Student: The target is a response regulator receiver domain-containing protein from Larkinella: MDKEENITFYIVEDDQTDFEHIKRAIHEIQPALKIRRFLHGAALLAHLQNSQPGEYPSLIMLDFFMPVLDGLKTLQQLKANENFQQIPVVMWSGSSRPEDISQAYRLGARAFHTKPVLFEDWQEQLQTTLRYWLRTVELPHLAEC

The starting minibinder is: SFYIESLIEQARKLMEEGKGVEDLEAHLEKMGKAKNEMPEPDDDNPEDQELLRMVNYYGYYYYLLVQRIKALKAQ

The predicted pose of the binder on its target:
Amino acid sequence: MDKEENITFYIVEDDQTDFEHIKRAIHEIQPALKIRRFLHGAALLAHLQNSQPGEYPSLIMLDFFMPVLDGLKTLQQLKANENFQQIPVVMWSGSSRPEDISQAYRLGARAFHTKPVLFEDWQEQLQTTLRYWLRTVELPHLAEC
Amino acid sequence: SFYIESLIEQARKLMEEGKGVEDLEAHLEKMGKAKNEMPEPDDDNPEDQELLRMVNYYGYYYYLLVQRIKALKAQ
Repeated sequence: MDKEENITFYIVEDDQTDFEHIKRAIHEIQPALKIRRFLHGAALLAHLQNSQPGEYPSLIMLDFFMPVLDGLKTLQQLKANENFQQIPVVMWSGSSRPEDISQAYRLGARAFHTKPVLFEDWQEQLQTTLRYWLRTVELPHLAEC
Repeated sequence: SFYIESLIEQARKLMEEGKGVEDLEAHLEKMGKAKNEMPEPDDDNPEDQELLRMVNYYGYYYYLLVQRIKALKAQ
């Protein structure tokens, strides 16, 4: 619990329903976690390019299918930038083609998850995944770089 | 704000008119500075849904300028 005050997650998700599932699951585990939402990868990249390193998130949750800039291209640009490449990126997708999964890991994603169809399945998967990232993993402290 | 919207419209016009790298970079710098003046949308506030859309629309044009500049420099 000693990381609670310094953790901000960026959620790149254009679907309001999917975003609400993620937000609810996060706040059930860690109600004080700060969340910032972006509707597409281009907005995320613009924000980071105009941020100081102390403002970077501890984790980016990145939707794979997005209308403006898809998740793989967004991931590629994040990992090609020396300032952003340390930020962990976890991908979420309604599709799990083997080629897409392989490419995401090759580009530096920390995990790739397939979105469930039903809310009940979302709750179980998100709780398990988010407890891992919030409670088990040592996230980078980018605020002081 | 009217200023933020004018920056978006100017970015669109500069790209449509085929302006060169120097003009695009100058405008990109203006857009970056103005980003700091934008309020942060509060996702828990229903009134901020329009602000969320505007911030993302602004980010889209910022991104397009970056890509256009990269393409011109690669020529």

Tutor: Every structure and outcome here is a prediction, with no measurement behind it.

Student: In the first step, how does the binder with L52N and Y60P fare against the starting design?

Tutor: It is predicted to fare worse, with no reliable bound structure. Both positions lie in the binder's third helix, where L52 rests against the target's R37 and L39, and Y60 against its V68. Asparagine gives up a greasy surface, while proline removes a ring and tends to disrupt helices. Either could be responsible.

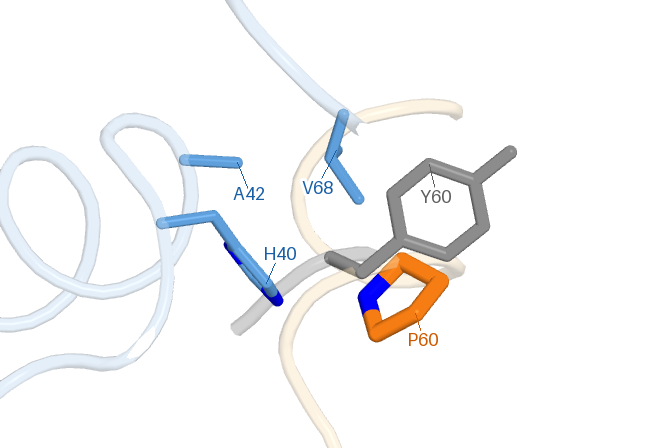
Y60P, overlaid on the earlier pose near the target's H40, A42 and V68, with the old side chain gray, the new one orange and target residues blue. These views use one predicted model apiece and draw its polar contacts as dashes; the description keeps to bonds found in a majority of the models.

Student: Assume N36R is introduced. Is binding predicted to drop?

Tutor: No, it's predicted to rise sharply. From the binder's second helix, N36 only grazes the target's N50. The longer arginine lies against that residue and hydrogen bonds to it, so reach probably explains the gain. N36R joins the best design so far.

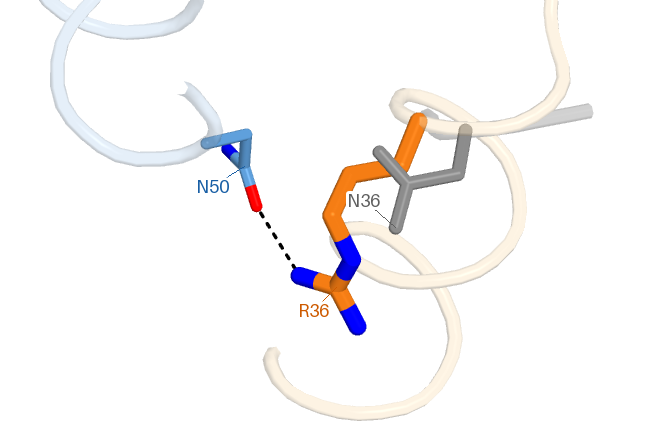
N36R beside the target's N50.

Student: Does N56L leave binding intact?

Tutor: No, it severely impairs predicted binding, and the pose becomes uncertain. N56, in the binder's third helix, hydrogen bonds to the backbone of the target's L39 and fits against L39, H40 and A43. Leucine is similar in size, but its side chain cannot hydrogen bond, which suggests that the amide matters.

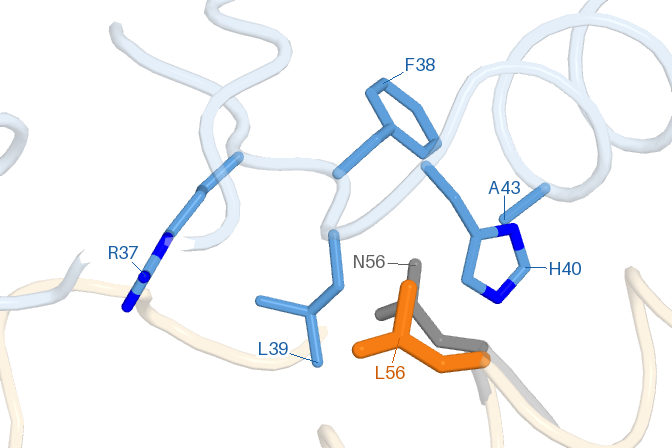
N56L, overlaid on the earlier pose near the target's L39, H40 and A43.

Student: What happens when the binder carries D43Y?

Tutor: Binding probably stays level. D43, in a binder loop, touches the target's F19. Tyrosine keeps that contact, extends to the target's R36 and R37, and hydrogen bonds to the R37 backbone. The added contacts bring no clear benefit, so D43 stays.

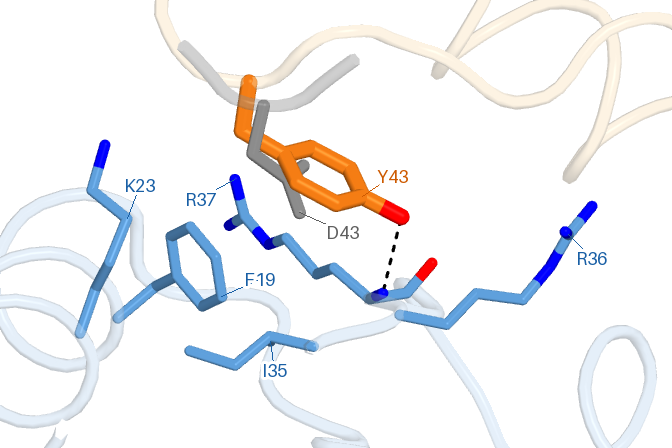
D43Y with the target's F19, K23, R36 and R37.

Student: Would E40P with Q67W be a step backward?

Tutor: Yes, predicted binding worsens greatly, and no convincing complex emerges. The binder's loop residue E40 forms a salt bridge with the target's R36, while Q67, in the third helix, just brushes the target's Q77. Proline removes the charge and stiffens the loop, and tryptophan adds considerable bulk. Their effects can't be separated here.

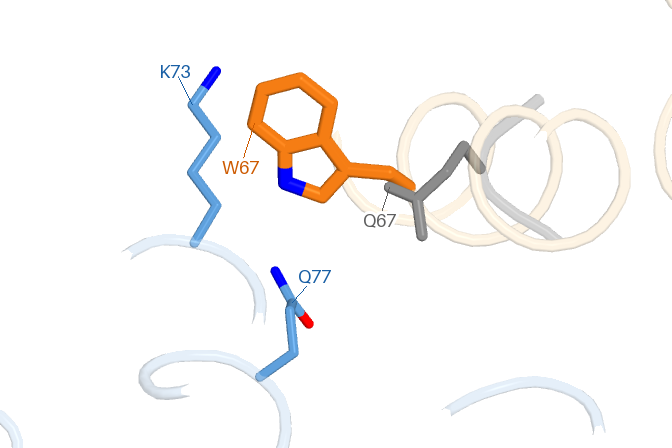
Q67W near the target's K73 and Q77.

Student: How does E40N with Y63F compare with the best design so far?

Tutor: It is expected to fare worse. Asparagine still touches the target's R36, but a hydrogen bond replaces the salt bridge. In the binder's third helix, phenylalanine keeps Y63's packing against the target's A42, L45 and L69, but lacks the hydroxyl that bonds to Q77. Either polar loss, or both, could account for the drop.

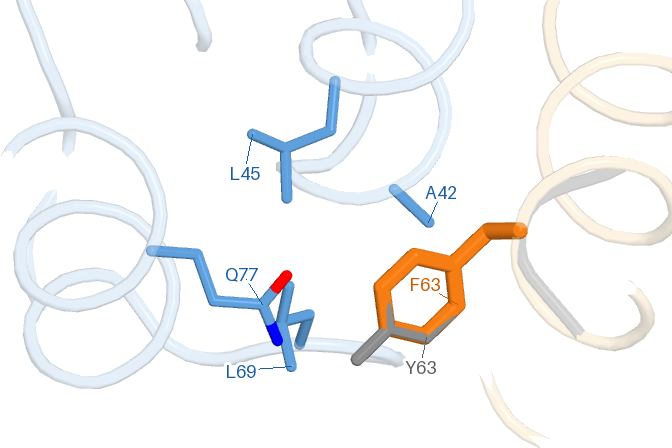
Y63F with the target's A42, L45, L69 and Q77.

Student: Suppose we introduce K30E. Is binding predicted to drop?

Tutor: No, it's predicted to stay level. Neither lysine nor glutamate at this position in the binder's second helix makes lasting contact with the target, which is probably why reversing the charge matters so little. K30 stays.

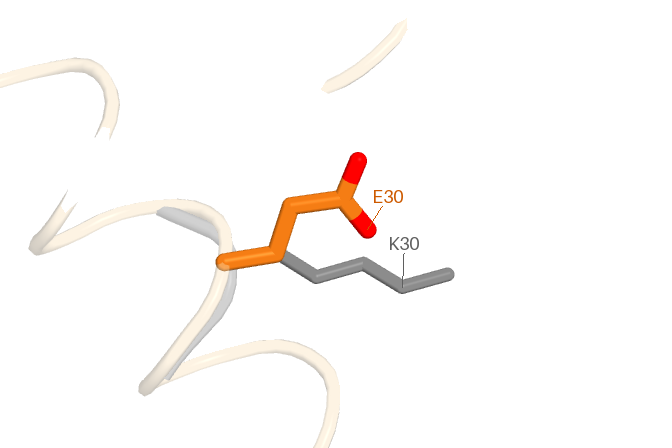
K30E, with no target residue near enough to be drawn.

Student: Does binding survive Y63A intact?

Tutor: No, the prediction is far worse, with no dependable pose. Alanine can neither cover the target's A42, L45 and L69 nor reach its Q77. Phenylalanine still gives a bound structure even alongside another edit, so the ring's hydrophobic packing looks especially important.

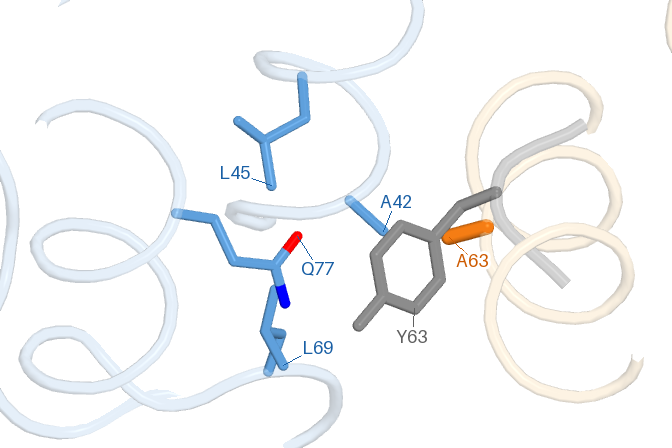
Y63A with the target's A42, L45, L69 and Q77.

Student: What happens to binding with L52F and V55Q?

Tutor: It probably improves. Phenylalanine meets the same target residues as leucine, R37 and L39, perhaps covering them more fully with its flat ring. One helical turn along, glutamine only skims the target's R36, as valine does. Elsewhere, the binder's D43 gains a salt bridge with the target's K23, and its K35 no longer sits near the like-charged target R36. Neither edit can take sole credit, and both are carried forward.

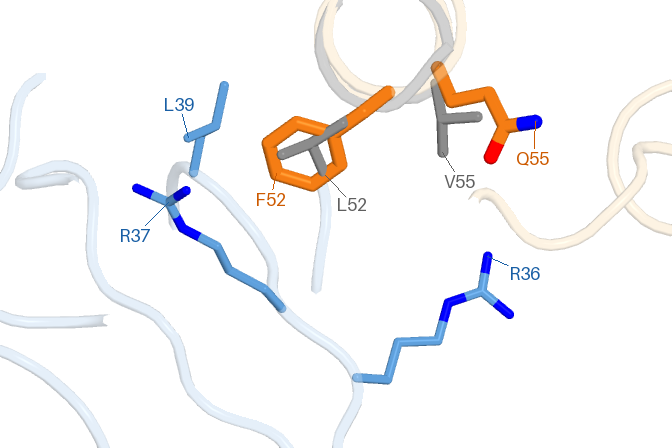
L52F and V55Q with the target's R36, R37 and L39.

Student: Would E40R with G59Q set the binder back?

Tutor: Yes, modelled binding worsens greatly, and the binder has no trustworthy placement. In the best design so far, E40 forms salt bridges with the target's K34 and R36, so arginine would turn attraction into repulsion. G59, in the binder's third helix, faces the target's A42, A43 and A46, where glutamine may not fit. Both are plausible causes.

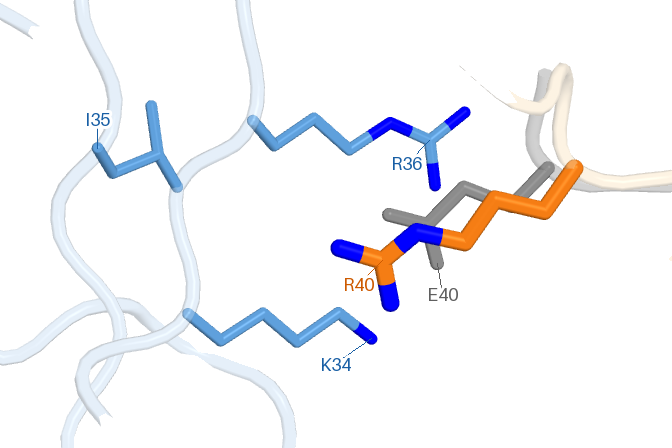
E40R, overlaid on the earlier pose near the target's K34, I35 and R36.

Student: How does the Q55D variant fare?

Tutor: It is predicted to fare worse. Aspartate turns a glancing contact with the target's R36 into a salt bridge, and the binder's P41 also settles against that arginine. However, like charges draw together: binder K35 with target R36, and binder D43 with target E20. These may offset the gain, and aspartate also suits helices less well than glutamine. Q55 stays.

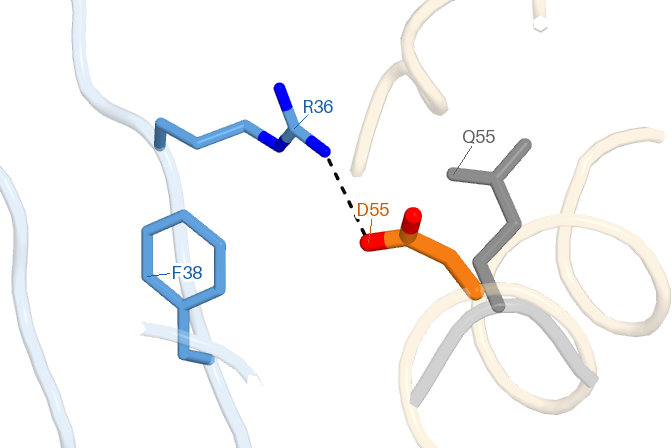
Q55D with the target's R36 and F38.

Student: Assume F52W is introduced. Should binding drop?

Tutor: Yes, it's predicted to drop steeply. Tryptophan keeps the packing on the target's R37 and L39 and adds a hydrogen bond to the R37 backbone. But the binder's N56 loses its backbone hydrogen bond with the target's H40. The larger ring may nudge the helix out of place, though the contacts hardly explain so large a fall.

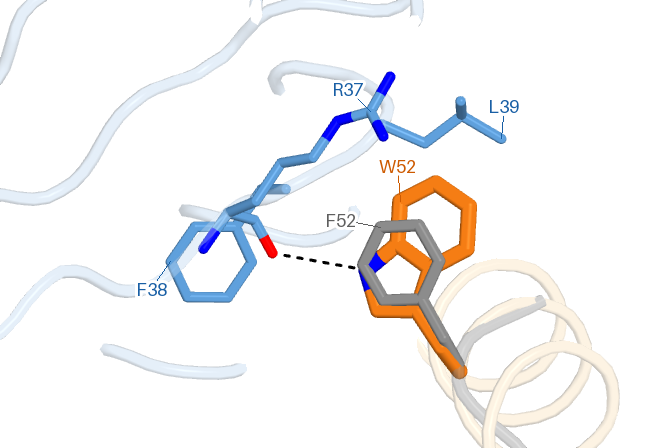
F52W with the target's R37, F38 and L39.

Student: Does the binder's R36H edit leave binding intact?

Tutor: No, it badly impairs computed binding, leaving the pose in doubt. Arginine lies against the target's N50 and hydrogen bonds to it. Histidine can form hydrogen bonds too, but it is shorter, stiffer and mostly uncharged, so it may not reach.

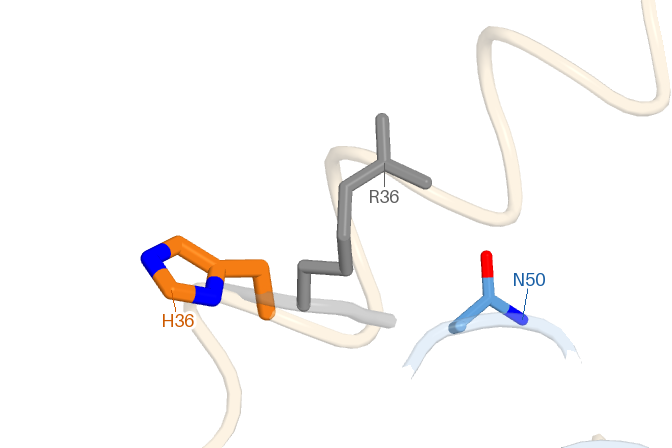
The binder's R36H beside the target's N50.

Student: What happens when the binder carries R36L?

Tutor: Binding probably deteriorates a great deal, again without a credible complex. Leucine has neither arginine's length nor a polar tip for the target's N50. Since asparagine and histidine also fall well short of arginine, the position seems to need reach as well as hydrogen bonding.

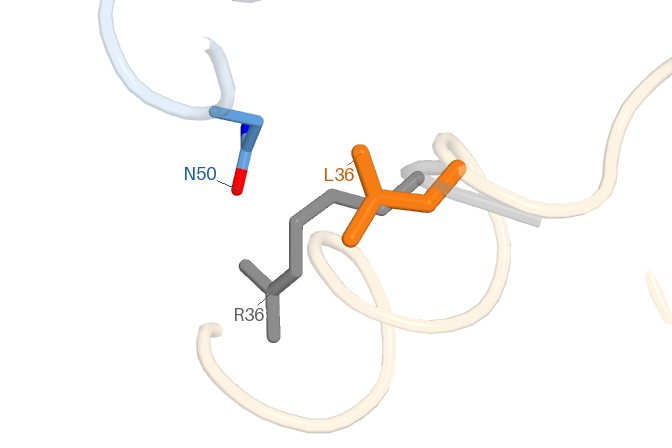
The binder's R36L beside the target's N50.

Student: Would G59I be a step backward?

Tutor: Yes, a large one in the prediction, and the bound arrangement is unreliable. Glycine makes only faint contact with the target's A42, A43 and A46, but its lack of a side chain may be what lets the helices come close. Branched isoleucine would likely force them apart. The earlier variant containing G59Q is consistent with that.

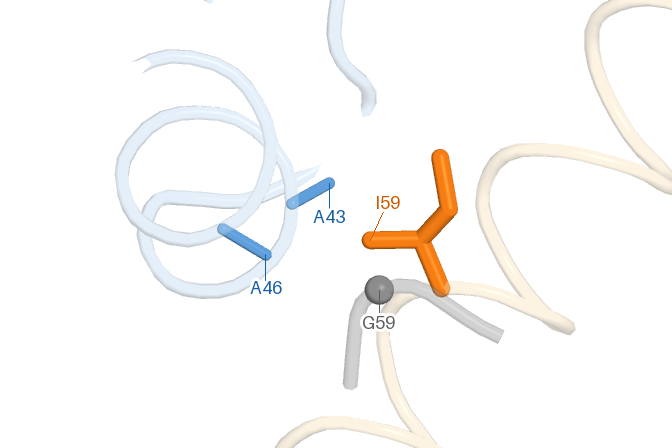
G59I facing the target's A43 and A46.

Student: How does N56H compare with the best design so far?

Tutor: It is predicted to fare far worse, with no well-defined pose. Asparagine fits against the target's L39 and A43 and bonds to the L39 backbone. Histidine is polar, but its ring is bulkier and places its bonding atoms differently. Taken with the leucine result, this suggests that both shape and polarity count.

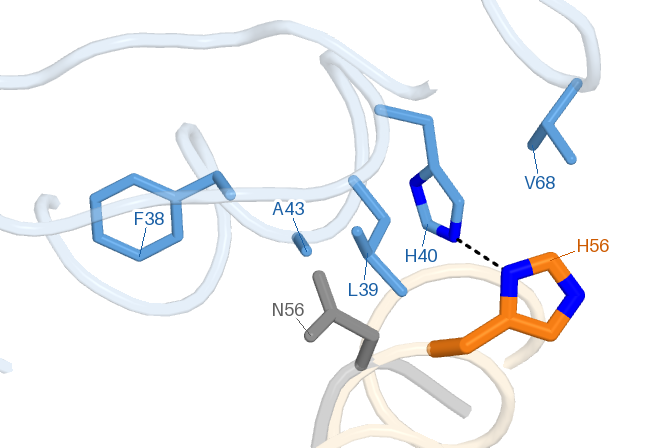
N56H among the target's F38, L39, H40, A43 and V68.

Student: Suppose K35Y is introduced. Is binding predicted to drop?

Tutor: No, it's predicted to rise. In the binder's second helix, K35 leans on the target's A46 and H47. Tyrosine packs against H47 and N50 and hydrogen bonds to H47. A broad ring with a polar tip seems to suit this partly polar surface better than a flexible, charged chain. K35Y is carried forward.

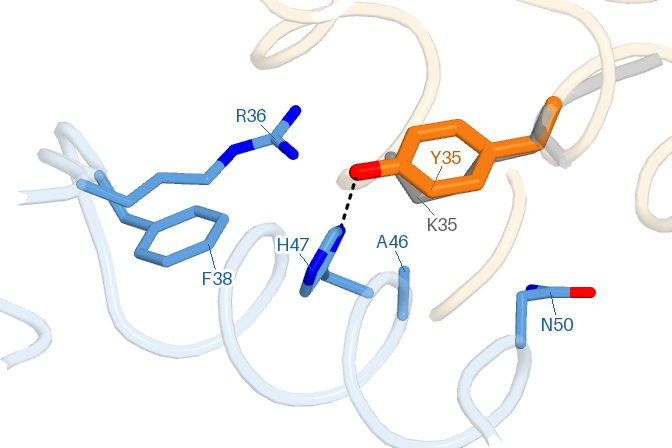
K35Y with the target's F38, A46, H47 and N50.

Student: With Y35 in the binder, does Q55D leave binding intact?

Tutor: No, it impairs predicted binding here too. Q55 now hydrogen bonds to the target's R36, and aspartate makes that a salt bridge. Meanwhile, hydrogen bonds disappear between binder Y62 and target N50, and between binder Q67 and target Q77. With K35 gone, its repulsion cannot explain both results. The shorter side chain may instead shift how the helix sits.

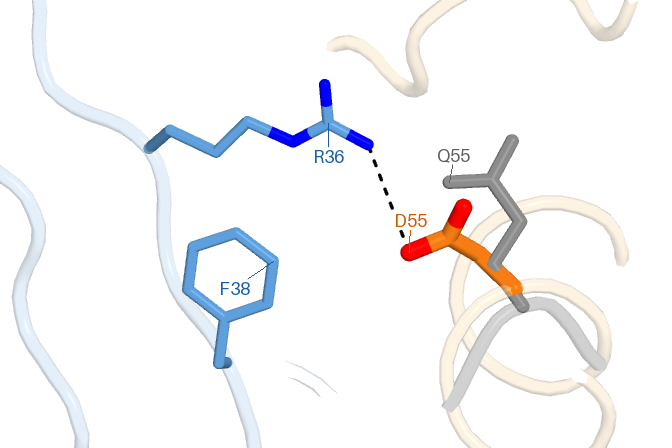
Q55D with the target's R36 and F38.

Student: Which design is best overall?

Tutor: The one carrying K35Y, N36R, L52F and V55Q. It is predicted to bind far better than the start, with a confidently modelled interface. Its sequence is: SFYIESLIEQARKLMEEGKGVEDLEAHLEKMGKAYREMPEPDDDNPEDQELFRMQNYYGYYYYLLVQRIKALKAQ

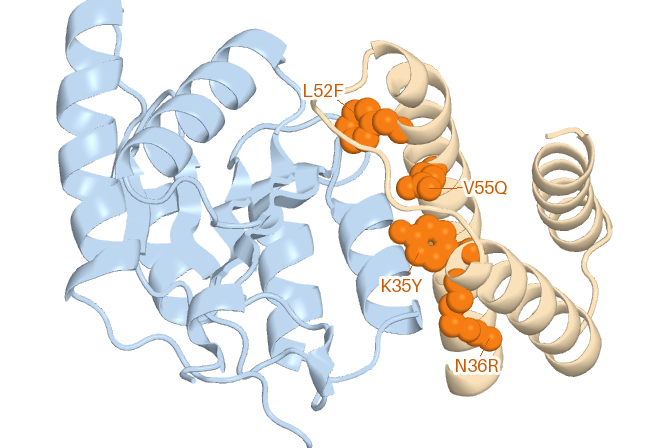
The whole final complex, with the target pale blue, the binder pale orange and side chains that differ from the start as orange spheres.

Student: What does this target want from a binder?

Tutor: The predictions favor a closely fitted third helix. That means N56's small amide at the target's L39 backbone, glycine at 59 opposite the target's alanines, and Y63's ring on its A42, L45 and L69. They also favor F52 against the target's R37 and L39, paired with a neutral Q55 beside its R36. The binder's Y60 and Y62 add packing, though neither is tested alone.

In the second helix, they favor tyrosine at 35 and a long, polar arginine at 36, meeting the target's H47 and N50. The loop's acidic E40 complements the target's R36, although the evidence comes only from paired edits. Binder positions 30 and 43 tolerate the substitutions tried.

The predictions argue against bulk at 59, tryptophan at 52, aspartate at 55, replacing N56, shortening the binder's R36 and removing the ring at 63. An extra hydrogen bond or salt bridge is not enough in these models, and it can come at the expense of contacts elsewhere.